The starting design is a nanobody with no reliably predicted position on its target, elongation factor 1-beta from Methanomicrobiaceae. All structures and effects on binding here are a prediction model's presumably reasonable guesses, and none has been measured.

Target sequence: MGDVAVIFKVMPESPEVDLEALKATIKELLPGTQDIQVEPIGFGLSALKMIIVVPDGEGTPEDAEASLKAIEGVESAEIESVTLT

Starting nanobody: AVQLQASGGGFVQPGGSLRLSCAASGFSFRYFGNGWFRQAPGKEREFVSAIVGKDGSTYYADSVKGRFTISRDNSKNTVYLQMNSLRAEDTATYYCARNKGWDSDDVSDEDEYPVWGQGTQVTVSS

This is the structural model for those sequences.
Amino acid sequence: MGDVAVIFKVMPESPEVDLEALKATIKELLPGTQDIQVEPIGFGLSALKMIIVVPDGEGTPEDAEASLKAIEGVESAEIESVTLT
Amino acid sequence: AVQLQASGGGFVQPGGSLRLSCAASGFSFRYFGNGWFRQAPGKEREFVSAIVGKDGSTYYADSVKGRFTISRDNSKNTVYLQMNSLRAEDTATYYCARNKGWDSDDVSDEDEYPVWGQGTQVTVSS
């Protein structure tokens, strides 16, 4: 019974979104979240890139995606990869 | 629990057709690639076909290209292998396997597939 590592790229709605608060919200909502990296993309915007580890089974990557998209201040959340660990 | 269930094998005459199914439980094929491999008695297991999880791209071994078609139905969480124009050399146990990742460049490498189904027997003879 392995875990699944899902790499997400989360785009904030604007440069004014408080990234430290957003990181805290993500970690609280999705406890399997590993280190969240801030990736500058230009024009004052930064993306958050993270690995979220969830149990293998039960549509868990889809649930995590939906949770991220629902957070206030998030423009988009995209899965970049899914890998068994 | 994560499981793959292969079914649809049987006995068929040369030139006949069969459709194999690989039903997944405990995970979604939407997020993982899937492959079909086969093994005849006394031979090494060989790649047959794969479908990539991210974009649904399909790949085939040269020996089956043009005769076999892999497809995926995400609503049923099932991958199919349609086998047409079957030959005696297609006789084997057919295994479905889950790729370790969503987007894999080496779909024919068995080491990229950590989860395997039990297999279903296909026998092509007169």

Residues are numbered sequentially along each chain, not by an antibody scheme. Each variant is made from the best design so far, called the parent, and compared with it.

What does Y31M/G53A do to the starting design?

It is predicted to boost binding greatly, and this variant becomes the parent. The nanobody now has a defined position, with M31 in CDR1 resting against target E62, I79 and V82. A53 in CDR2 makes no consistent contact. Flexible, nonpolar methionine plausibly suits this spot between a target helix and strand, but the swaps come together, so neither can take the credit alone.

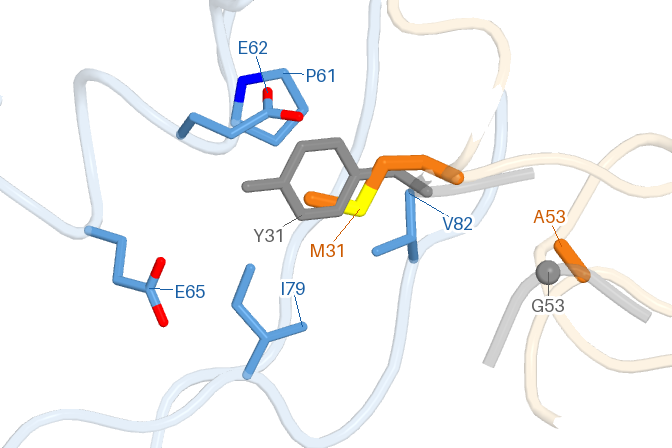
Y31M/G53A with target P61, E62, E65, I79 and V82, showing old side chains in gray, new ones in orange and target residues in blue. In every panel, a dashed line is a polar contact in that particular model; only those that persist from model to model count as bonds in the text.

How does F27Y, in CDR1, fare?

This variant is a better predicted binder, and the swap is carried forward. Tyrosine adds a hydroxyl to the ring, but both residues only graze the target loop at D56, G57 and E58, so the contacts do not explain the gain.

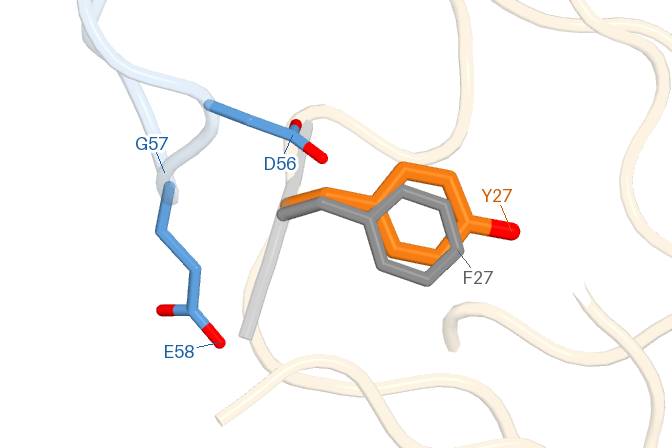
F27Y beside target D56, G57 and E58.

What happens with M31V?

Binding is predicted to diminish sharply, so M31 stays. In the parent it nestles against target P61, E62, I79 and V82, whereas the variant cannot be placed with confidence. Valine is also nonpolar, but it is shorter and branches near the backbone, so it probably cannot span helix and strand.

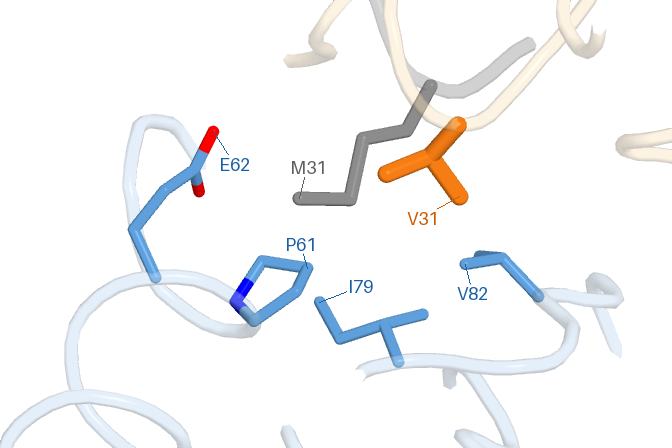
M31V laid onto the parent's pose, with target P61, E62, I79 and V82.

What is the effect of G101K, in CDR3?

The swap is predicted to be helpful and joins the parent. Lysine, like glycine before it, only brushes target V82 and T83, leaving the cause unclear. It might restrain the loop or offer a favorable charge to this acidic target.

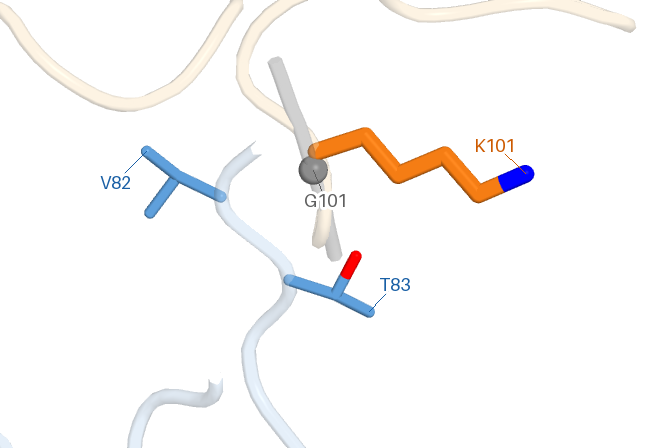
G101K beside target V82 and T83.

How does R30Y, in CDR1, compare with the parent?

It is expected to be a much weaker binder, and R30 is kept. Arginine forms a salt bridge with target E62, while tyrosine lies against that residue and hydrogen-bonds to it without pairing its charge. Binder S28 gains a hydrogen bond to the backbone of target G59 but loses its backbone bond with target G57. Binder G26 also loses its bond to target E58, and binder M31 its contact with target I79. The cost seems to spread beyond the salt bridge to much of CDR1.

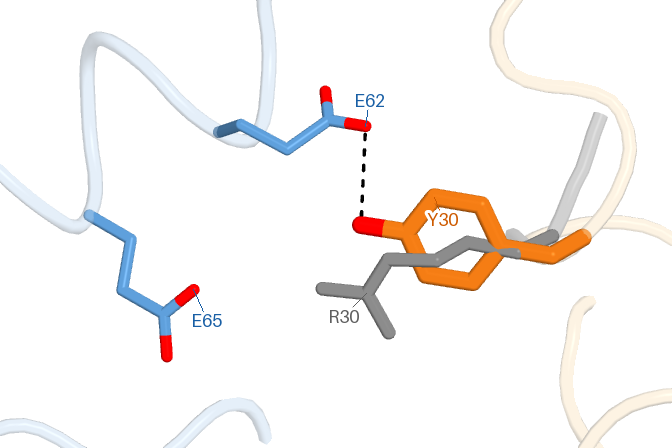
R30Y with target E62 and E65.

What comes of K101L?

This swap is predicted to be very harmful, so the parent keeps K101. Lysine's light contact with target V82 and T83 gives way to a complex with no dependable arrangement. So little contact cannot explain the drop, but the result suggests that lysine's advantage over glycine involves its charge or unbranched shape, beyond simply having a side chain.

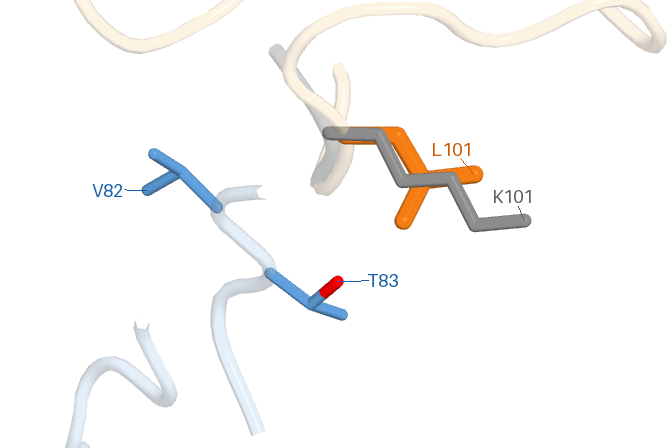
K101L laid onto the parent's pose, with target V82 and T83.

What does G26Y do in CDR1?

It makes a far poorer predicted binder and is dropped. The backbone of G26 hydrogen-bonds to target E58, and with tyrosine the nanobody's position becomes uncertain. Glycine may permit a close approach or a backbone bend that a bulky residue cannot.

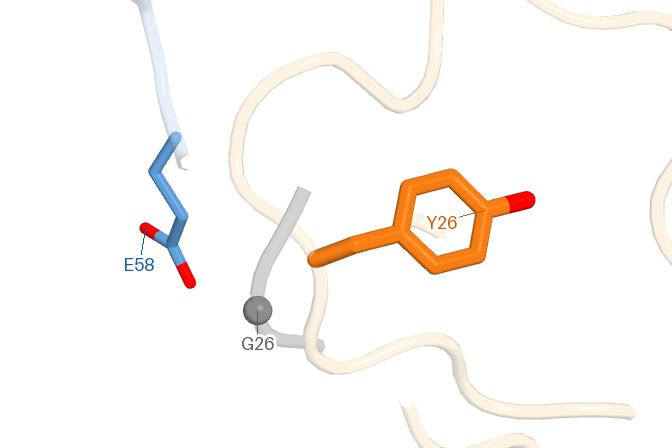
G26Y laid onto the parent's pose, with target E58.

How does the pair M31V/R98V fare?

Together the swaps are predicted to diminish binding greatly, and neither is kept. In the parent, M31 sits between the target's helix and strand, while R98 in CDR3 forms a salt bridge with target D56 and leans on target L84. The variant has no reliable placement. Valine cannot supply arginine's charge or reach, but M31V alone already fares very poorly, so the cost of R98V is unknown.

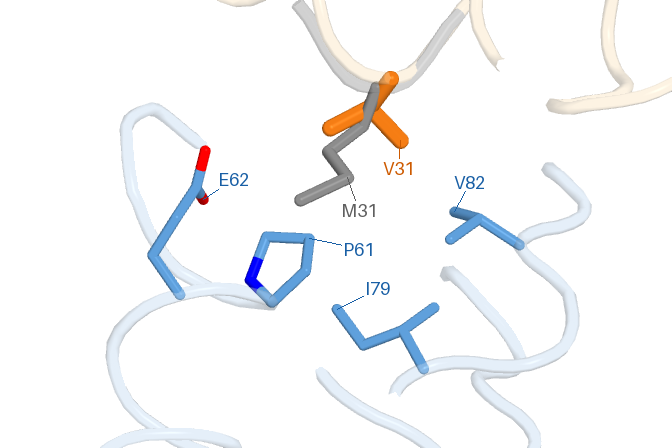
M31V laid onto the parent's pose, with target P61, E62, I79 and V82.

What about F32L/W102F?

This variant is expected to be a far weaker binder, and the parent stands. F32 in CDR1 lies against target V4, V82 and L84. W102 in CDR3 covers target I79, E80, S81 and V82, and its backbone hydrogen-bonds with that of V82. With both swaps, no clear binding arrangement emerges. The smaller side chains probably cover this largely nonpolar surface less well, though their effects cannot be separated.

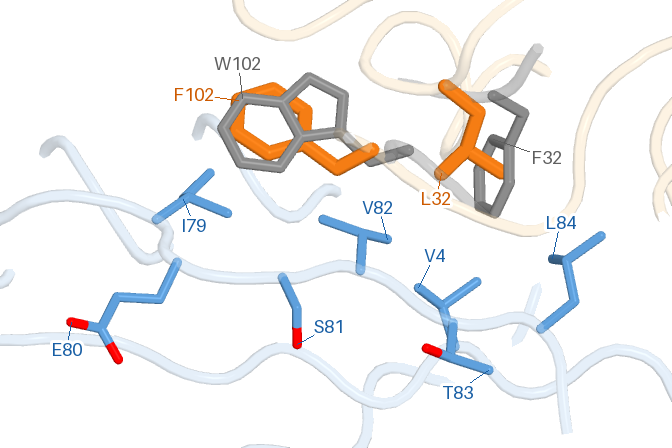
F32L/W102F with target V4, I79, E80, S81, V82, T83 and L84.

What follows from S28Y, in CDR1?

The result is a much poorer predicted binder, so S28 remains. Serine makes a backbone-to-backbone hydrogen bond with target G57, sits against target P61 and hydrogen-bonds to target E62. The tyrosine variant cannot be positioned reliably, perhaps because its ring is too large for this junction of loop and helix.

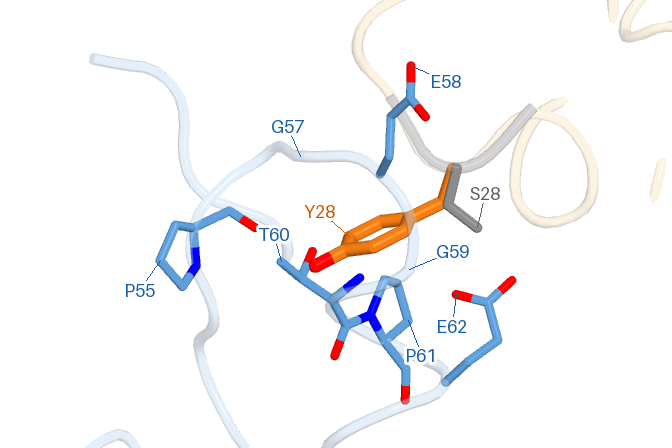
S28Y laid onto the parent's pose, with target P55 and G57 through E62.

How does R30K/M31I turn out?

The pair is predicted to be very harmful and is set aside. The parent has R30 paired with target E62 and M31 tucked alongside, while the variant has no settled position. Lysine preserves the charge and isoleucine the nonpolar character, so exact shape or reach seems to matter at one or both sites.

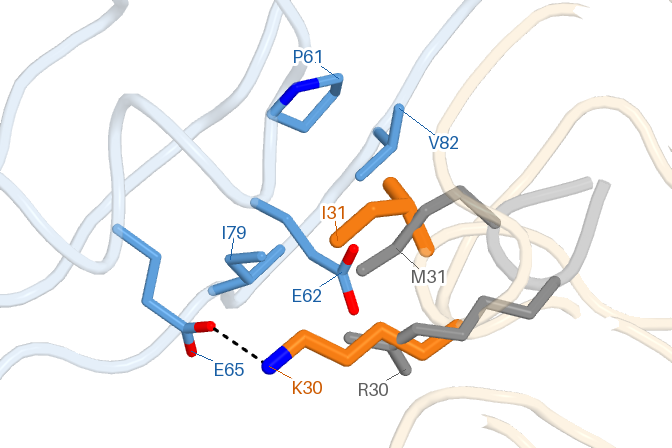
R30K/M31I with target P61, E62, E65, I79 and V82.

What does K100L do in CDR3?

It is predicted to diminish binding severely, and K100 stays. Lysine hydrogen-bonds with target L84, backbone to backbone, whereas the variant lacks a trustworthy placement. Leucine could in principle make the same bond, so this contact does not explain the loss.

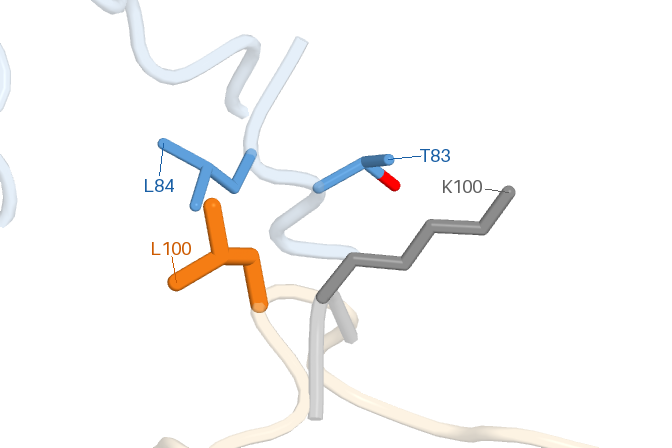
K100L laid onto the parent's pose, with target T83 and L84.

And what does K100R do?

This swap is predicted to be harmless but brings no clear gain, so the parent is unchanged. Arginine keeps the backbone bond with target L84. Taken with the leucine result, this suggests that a long, positively charged side chain suits the position.

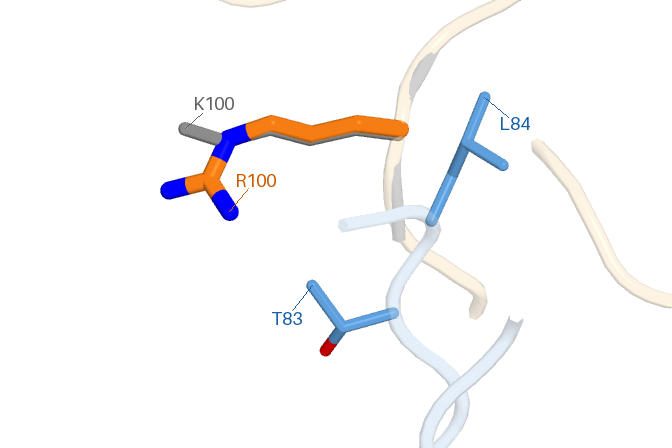
K100R with target T83 and L84.

How does V115I, in CDR3, compare?

It is expected to bind about as well as the parent, which keeps V115. Both side chains only skim target L84. Neighboring binder P114 loses its contact with L84, apparently at little cost.

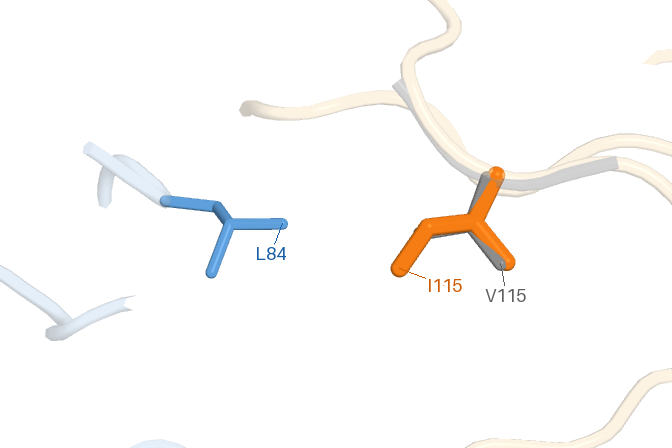
V115I beside target L84.

What happens with W102E?

The variant is a far poorer predicted binder and is not kept. Tryptophan stretches along target I79 through V82 and makes a backbone bond with V82, while glutamate retains only a glancing contact with V82. A smaller, negatively charged side chain probably cannot replace the broad ring, and target E80 may repel it.

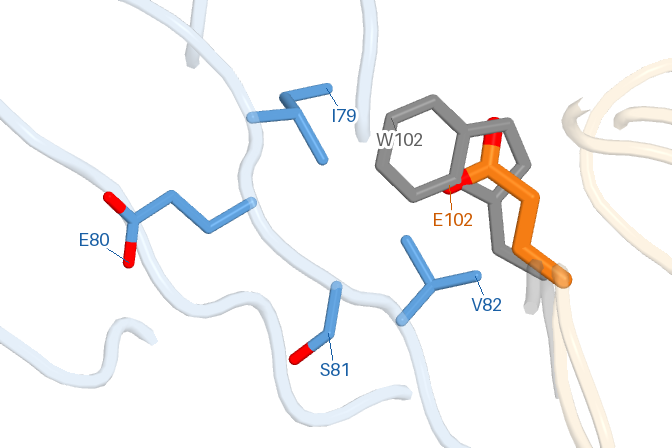
W102E with target I79, E80, S81 and V82.

What is the effect of Y27R/R30I?

A much weaker binder is expected, so the parent stays as it is. Its Y27 lightly touches target D56, G57 and E58, and its R30 pairs with target E62, but the variant's position is unresolved. Losing the salt bridge is a plausible cause, in line with R30Y, although Y27R may also contribute.

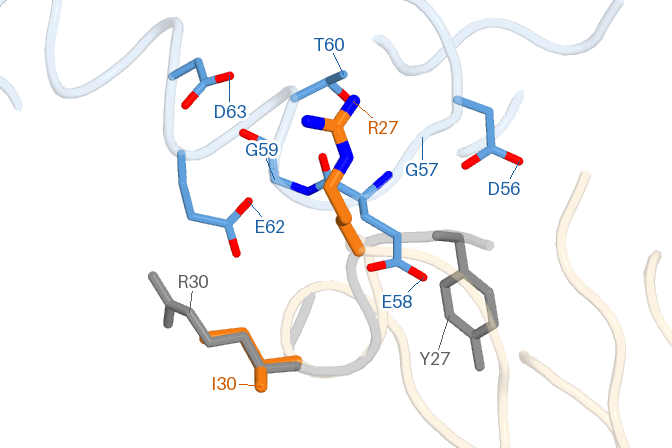
Y27R/R30I laid onto the parent's pose, with target D56 through D63.

Which design comes out best overall?

The nanobody carrying F27Y/Y31M/G53A/G101K does. It is a far better predicted binder than the start, and its interface is modelled with confidence.

Final sequence: AVQLQASGGGFVQPGGSLRLSCAASGYSFRMFGNGWFRQAPGKEREFVSAIVAKDGSTYYADSVKGRFTISRDNSKNTVYLQMNSLRAEDTATYYCARNKKWDSDDVSDEDEYPVWGQGTQVTVSS

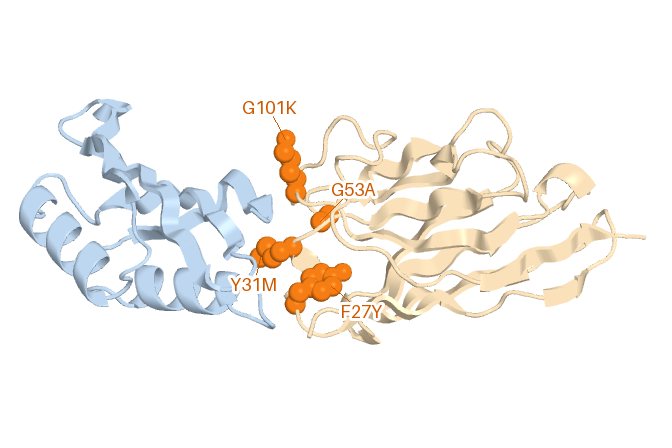
The whole final complex, with the target in pale blue, the binder in pale orange and side chains that differ from the start as orange spheres.

What does this target want from a binder?

The predictions favor large nonpolar side chains over the target's strands: binder M31 reaching from the helix to target I79 and V82, binder F32 over target V4, V82 and L84, and binder W102 along target I79 through V82. Around them, binder R30 and R98 pair with target E62 and D56, respectively, and the backbones of binder K100 and W102 hydrogen-bond to the target strand. The case for F32 and R98 rests mainly on contacts, since neither is swapped alone.

Elsewhere on the binder, the predictions favor small G26 and S28 beside the target loop, tyrosine at 27, lysine or arginine at 100, and lysine at 101. They argue against tyrosine at 26, 28 or 30, valine at 31, leucine at 100 or 101, and glutamate at 102. Even the chemically conservative pairs R30K/M31I and F32L/W102F are predicted to be very harmful, so the core of this interface appears to need the right shape as well as suitable chemistry.